Mutations in an antibody Fv modelled against threonylcarbamoyl-AMP synthase

A protein surface that mixes charged side chains, exposed backbone and small nonpolar patches poses a problem of chemical matching: polar groups that give up water need new partners, while nonpolar groups need a close fit. The site considered here, on threonylcarbamoyl-AMP synthase from Thiomicrospira, was such a surface, formed by loops, helices and strands. Every effect on binding described below, like every structure, came from calculation rather than experiment.

Target sequence: MLPNLFAYPTEAVYGLGCDPLDESAVLAILKLKQRPVEKGLILVAADMTALAKFADVFNPQWSDRLLQAWSDTQRAVTWVVPKTQVCPVWISGQHNSVAVRVSHHPLVKQLAQTMPDGVMVSTSANPASLEPARSAAEVKHYFGEQLYCVAGELGGLAQPSEIWDAMSLSRLR

Starting Fv: VH: EVQLQQSGPELVQPGASVKISCKTSGYPFTELIIHWVKQSHGKSLEWIGGISGYSGSASYKQSFKDKATLTVDKSSSTAYMELNSLTSEDSAVYYCATNHLKYWGQGTLVTVSA VL: DILLTQSPAILSVSPGERVSFSCRASQSIRKDLHWFQQRINGSPRLLIEYASRLVSGIPSRFSGSGSGTDFTLTINSVESEDIADYYCQQDYDDKPTFGSGTKLEIK

The two are predicted to dock like this:
Amino acid sequence: MLPNLFAYPTEAVYGLGCDPLDESAVLAILKLKQRPVEKGLILVAADMTALAKFADVFNPQWSDRLLQAWSDTQRAVTWVVPKTQVCPVWISGQHNSVAVRVSHHPLVKQLAQTMPDGVMVSTSANPASLEPARSAAEVKHYFGEQLYCVAGELGGLAQPSEIWDAMSLSRLR
Amino acid sequence: EVQLQQSGPELVQPGASVKISCKTSGYPFTELIIHWVKQSHGKSLEWIGGISGYSGSASYKQSFKDKATLTVDKSSSTAYMELNSLTSEDSAVYYCATNHLKYWGQGTLVTVSA
Amino acid sequence: DILLTQSPAILSVSPGERVSFSCRASQSIRKDLHWFQQRINGSPRLLIEYASRLVSGIPSRFSGSGSGTDFTLTINSVESEDIADYYCQQDYDDKPTFGSGTKLEIK
């Protein structure tokens, strides 16, 4: 049985993940990172349809732009999008929006698709203000040997995802 | 309630090193990130870096990477910052603070005099 | 690094007056802006987190507002105990930076 929270390789760095509707798992991730719930978390999925449960991704004002960005396998792009009523406050933090991303990394897709709604929490595997982990050994150094770390390789991107606001089209990172 | 107690003031000569301590109580040390902040002449506050109480892993502002070394001793719930190769520009008050800069130590005055 | 510009450098007001402190960021930091008070010979004290959230134990005469690049700290009715330096601080990119501060003086 897969643990309720785990570390895994992504396109650039290791992440921490869980089912976004599992409040206790999300809060445990926030505690490991020493991250305030107010900052919010990223949701990742294998496709745009899965994200629609939590975020208004099919809005005509931005849906084509989101799809175009997520079709580019040379970029990892996160969009901040108005949230749905289903998106919990422990994901959106102090915002009326949620950060969402479609991933083409094979392992990330597979893990997201094992979640009940096809959507997985994604946040860098590091305590706040420290550098993101780039190996399983670094993950275990940060968080201890008992944290389950999914086997796999990084996807070869040098930097974590860009972050954009879908409504204002401004770059946030 | 987290309390941070710093070591006392230091008067040192140029070129020397100094090691400042920050002892924590009232919260599990292994769940803390200890940050260090410099307040130099006047009112400037400048983040130096942070260190995990659990792993001892540290991160530094680029300008301090060759100046400061952060360490922890879990058995005494104490974080340390060592400043090397001191110059007059290093004269300042140095603070330790917890996660999100919520709780602060009382500050340690370091004076570098020729 | 994200630069925070505070203005003015000094505010001089009478007791009971309303006063506002300005902080501008060099790029959007959404609401990841925090306000600190530092009395003479004291350590910084967190007043407001995430632009507008009053920290438990801080008097209700303090409030904060803003998002993006422009932020304001307000004291509705200044008291003598409010004599201090005030700093804004951001951690949007997990690399904390501070403004240069505004000194509040009471006439």

Numbering is sequential along each chain, not by an antibody convention. Antibody residues carry the prefix VH or VL, and residues without a prefix belong to the target. In the starting model, VH lay against K31, Q34, P36, S129, L130 and the stretch from H141 to G144. VL met P36, E38, K39, Q94, H95, S97 and L172. Each step was made on the best design up to that point, the current lead, and compared with it.

Step 1, VH S57->F in CDR-H2, was predicted to impair binding severely. The serine had hydrogen-bonded to H141 and rested against Y142, both in a helix. The variant yielded no reliable model of the complex, so its contacts are unknown. Phenylalanine has no hydroxyl and is far larger, and either difference could have mattered. The starting design was retained.

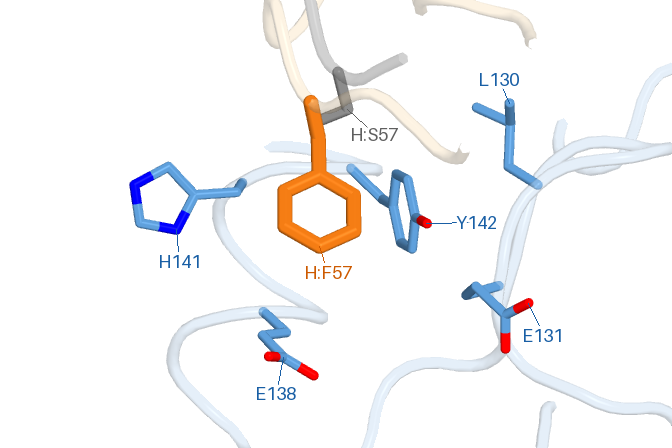
VH S57->F near L130, E131, E138, H141 and Y142, with the old side chain in gray, the new one in orange and target residues in blue. Dashes in these pictures mark polar contacts in a single prediction; the discussion ignores those that don't recur across predictions.

Step 2, VL Y92->A in CDR-L3, gave a variant predicted to bind more tightly. The tyrosine had packed against L172 and hydrogen-bonded to its backbone, whereas alanine only grazed K39. These lost contacts do not explain the gain, but they suggest that the ring was dispensable. The variant became the current lead.

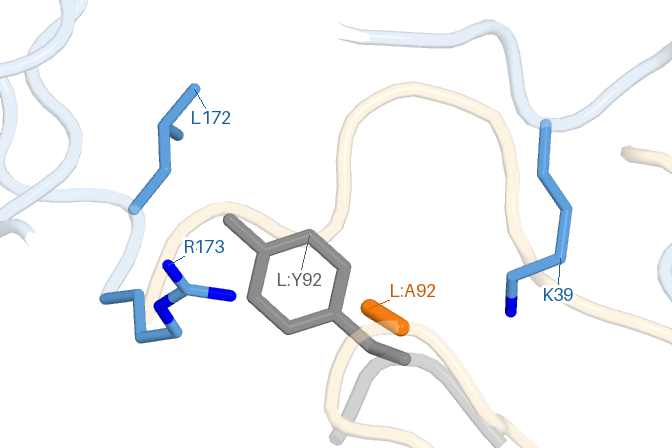
VL Y92->A with K39, L172 and R173.

In step 3, VH E31->Y in CDR-H1 was strongly disfavored by the calculation. The glutamate had formed a salt bridge with the helical residue K31, and with tyrosine the complex could not be modelled with confidence. A neutral ring cannot balance the lysine's charge, which probably contributed. The glutamate was kept.

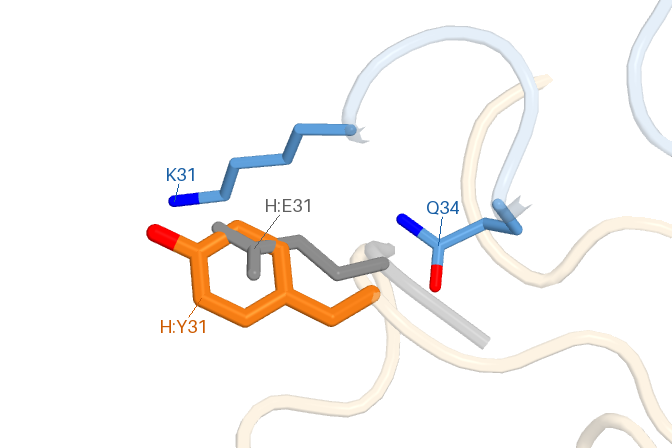
VH E31->Y, superimposed on the earlier design's pose, with K31 and Q34.

Step 4 introduced VL R30->W in CDR-L1 and made the Fv much less likely to bind, by the model. In the current lead, the arginine lay against V80, H95 and L172 and hydrogen-bonded to H95 and S97. No dependable pose emerged for tryptophan. A rigid indole presumably could not imitate a flexible chain that packs along its length and ends in hydrogen-bond donors. The mutation was discarded.

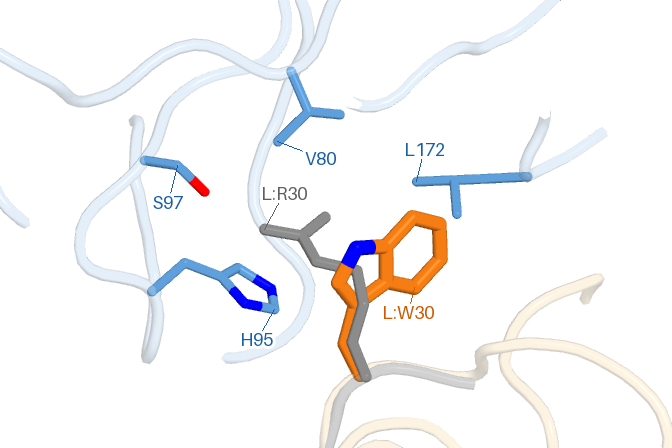
VL R30->W with V80, H95, S97 and L172.

Step 5, VL Y50->L in CDR-L2, was computed to be highly unfavorable. The tyrosine had spread across P36, E38, K39 and Q94, while the leucine variant could not be placed reliably on the target. Flat rings pack well against proline and the methylene groups of long polar side chains, and a shorter, branched residue may have covered this patch poorly. The current lead was unchanged.

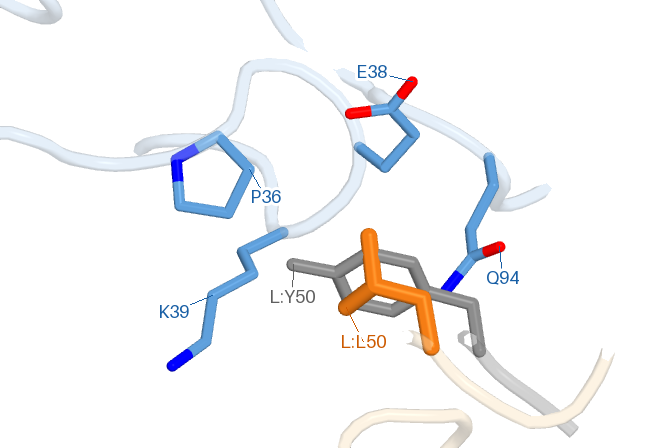
VL Y50->L with P36, E38, K39 and Q94.

Step 6 combined VH S52->E in CDR-H2 with VL Y50->T, and the variant was predicted to bind far more weakly. The serine had made only marginal contact with L130, and the tyrosine had covered the patch around P36. The variant's pose was uncertain. Loss of the ring would fit the leucine result, but a new charge near the nonpolar L130 could also have been costly, and the effects cannot be separated. Neither mutation was kept.

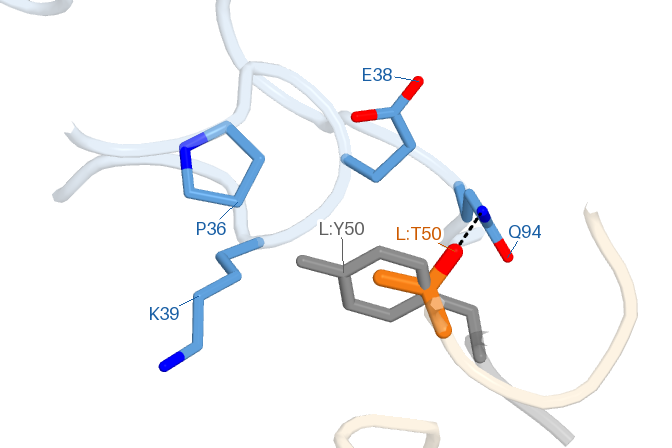
VL Y50->T with P36, E38, K39 and Q94.

In step 7, VL Y50->W was favored by the calculation. Tryptophan preserved the packing on P36, E38, K39 and Q94, and its backbone gained a hydrogen bond to Q94. Together with the leucine and threonine variants, this suggested that the patch suited a broad aromatic face. This design became the current lead.

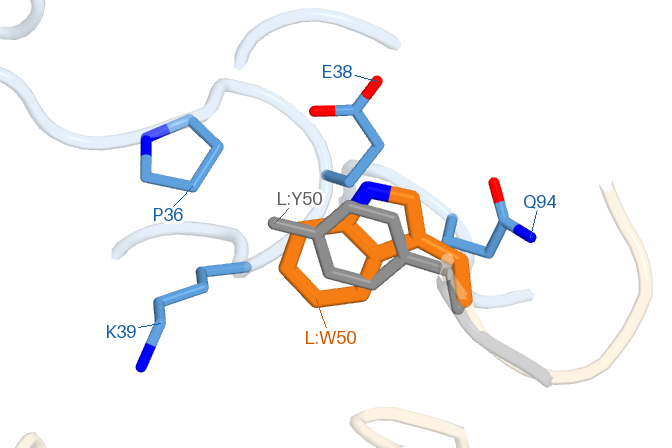
VL Y50->W with P36, E38, K39 and Q94.

Step 8, VH E31->S, was predicted to impair binding greatly. Serine hydrogen-bonded to Q34 through its backbone, but the salt bridge to K31 disappeared, and nearby VH I33 lost its packing on P127 and A128. Since both a large and a small neutral replacement had fared badly, the negative charge was probably the important property. The glutamate again stayed.

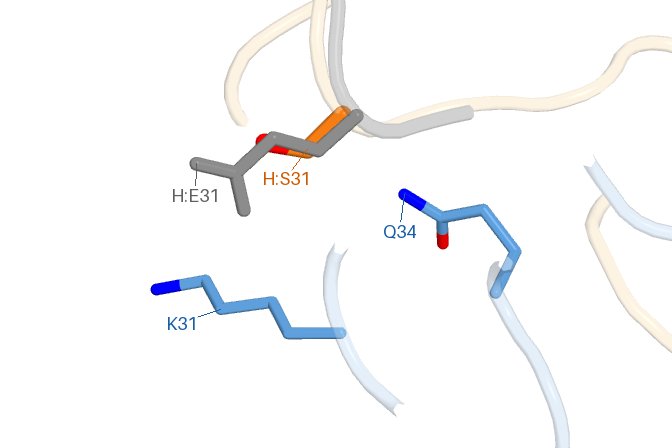
VH E31->S with K31 and Q34.

With VL K95->N in CDR-L3, step 9 produced an Fv predicted to bind more weakly. The lysine had paired with E131, whereas the shorter, uncharged asparagine made no persistent contact with the target. The salt bridge between VL D91 and K39 was also lost, so the cost may have extended along the antibody loop. The lysine was retained.

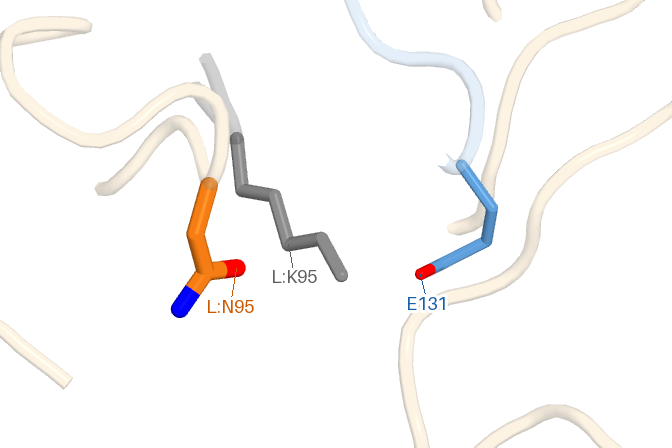
VL K95->N with E131.

Step 10, VL R30->N, was computed to be unfavorable. Asparagine still packed against and hydrogen-bonded to H95, but it lacked the arginine's contacts with V80, S97 and L172. Polarity alone thus seemed insufficient, and in light of the tryptophan variant, the position appeared to need reach and flexibility as well. The mutation was not carried forward.

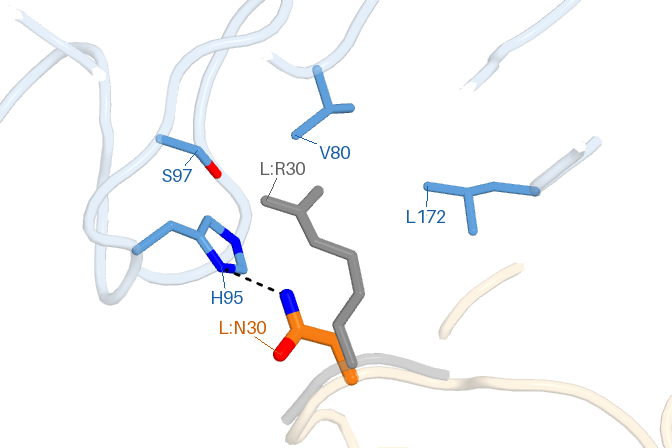
VL R30->N with V80, H95, S97 and L172.

Step 11, VH S55->A in CDR-H2, was predicted to improve binding. The serine had packed on H141 and hydrogen-bonded to it through the antibody backbone. Alanine kept both interactions and also packed on Y142. The hydroxyl had no evident partner on the target, so a plain methyl group may have suited these rings better. The variant became the current lead.

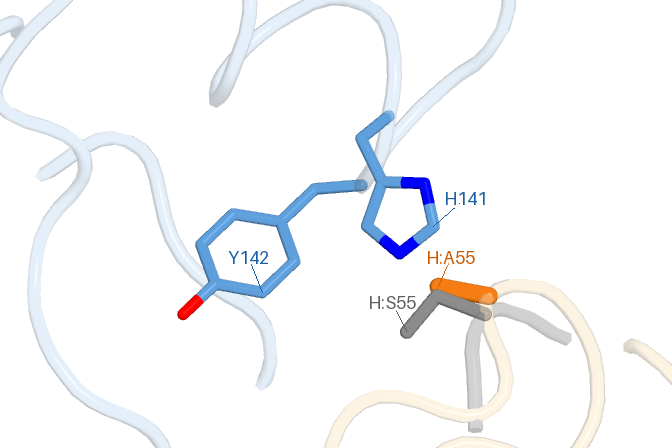
VH S55->A with H141 and Y142.

After VH S59->H in CDR-H2, the mutation of step 12, the Fv was far less likely to bind, by the model. The serine had hydrogen-bonded to the backbone of S129 and packed on L130. The histidine variant gave no trustworthy pose, possibly because an imidazole was too bulky so close to the target's main chain. The serine was kept.

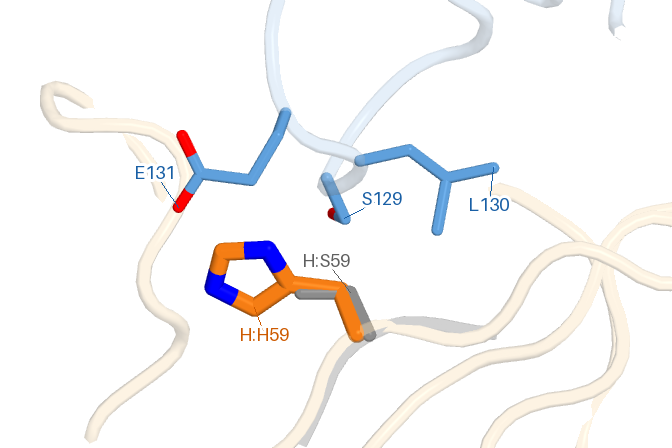
VH S59->H with S129, L130 and E131.

Step 13 paired VH G50->V in CDR-H2 with the reversion VL W50->Y, and the combination was predicted to bind more tightly. Glycine had scarcely reached L130, whereas valine packed on both S129 and L130. The restored tyrosine covered P36, E38 and Q94 but not K39. Elsewhere, VL D94 gained packing on S129, while the hydrogen bond from VH N99 to Q34 and the salt bridge from VL D32 to K39 were lost. Filling space beside L130 is a plausible source of the gain, particularly as tryptophan had earlier outperformed tyrosine, but valine was not tested alone. Both mutations entered the current lead.

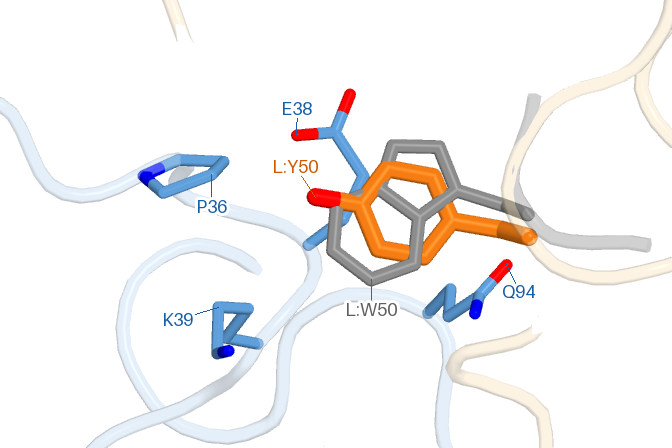
VL W50->Y with P36, E38, K39 and Q94.

Step 14, VL A92->F, left predicted binding essentially unchanged. Where alanine had only brushed K39, phenylalanine packed on L172. VH E31 gained packing on K31, but VH A55 lost its hydrogen bond and packing with H141, so the changes may have offset each other. As with the original tyrosine, a ring against L172 brought no net benefit, and alanine remained.

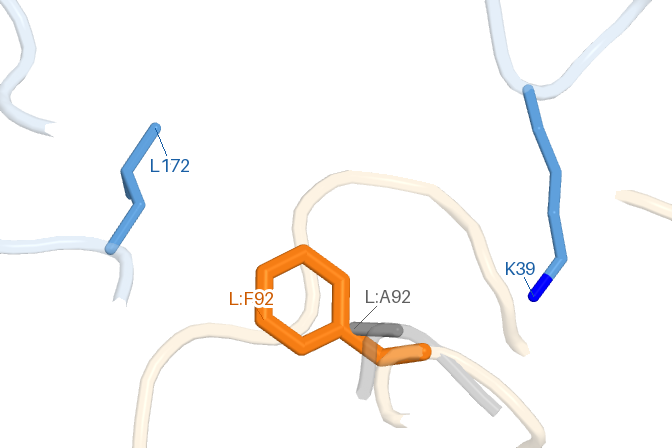
VL A92->F with K39 and L172.

In step 15, VL D94->Q in CDR-L3 was computed to be roughly neutral. The aspartate had formed a salt bridge with K39, packed on S129 and hydrogen-bonded to it through the antibody backbone. Glutamine kept that hydrogen bond and added one to the backbone of S129, but gave up the packing and the salt bridge. VL D32 meanwhile paired with K39 again, perhaps compensating. The mutation was not adopted.

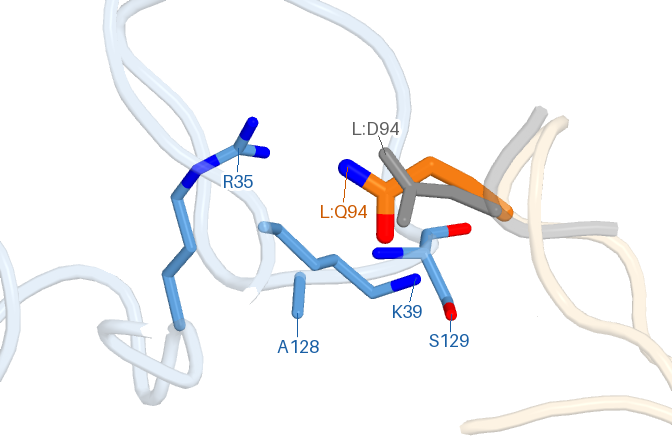
VL D94->Q with R35, K39, A128 and S129.

The best design overall was that of step 13, which differed from the start by VH G50->V, VH S55->A and VL Y92->A. It was predicted to bind much more tightly than the starting Fv, and its interface was modelled with confidence.

Final Fv: VH: EVQLQQSGPELVQPGASVKISCKTSGYPFTELIIHWVKQSHGKSLEWIGVISGYAGSASYKQSFKDKATLTVDKSSSTAYMELNSLTSEDSAVYYCATNHLKYWGQGTLVTVSA VL: DILLTQSPAILSVSPGERVSFSCRASQSIRKDLHWFQQRINGSPRLLIEYASRLVSGIPSRFSGSGSGTDFTLTINSVESEDIADYYCQQDADDKPTFGSGTKLEIK

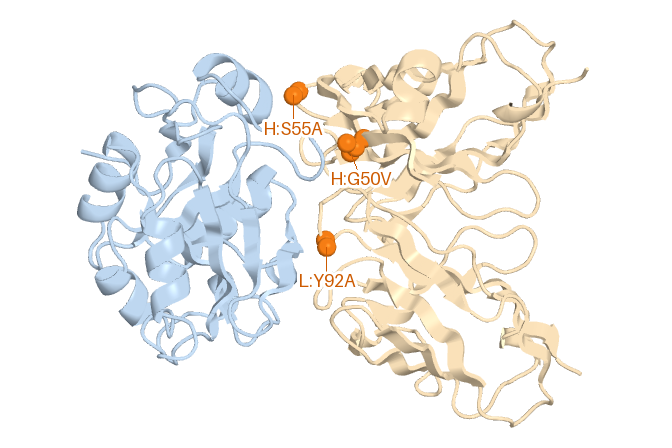
The final complex, with the target in pale blue, the Fv in pale orange and side chains that differ from the start as orange spheres.

For this target, the predictions favor matched charges: glutamate at VH 31 for K31, lysine at VL 95, which paired with E131 in an earlier lead, and acidic side chains around K39, although VL D94 itself was replaceable. They favor a long, flexible hydrogen-bond donor at VL 30 for H95 and S97, and tyrosine or tryptophan at VL 50 over P36, E38 and Q94. Along CDR-H2 they favor compact residues: alanine at VH 55 and serine at VH 57 against H141 and Y142, with serine at VH 59 and probably valine at VH 50 beside S129 and L130. Alanine suffices at VL 92. VH I33, VH Y54, VH H100, VL R53 and VL D91 also formed part of the modelled interface but were never varied. The calculations argue against rings at VH 57, VH 59 or VL 30, shortening VL 30, neutralizing VH 31 or VL 95, and removing the aromatic ring at VL 50.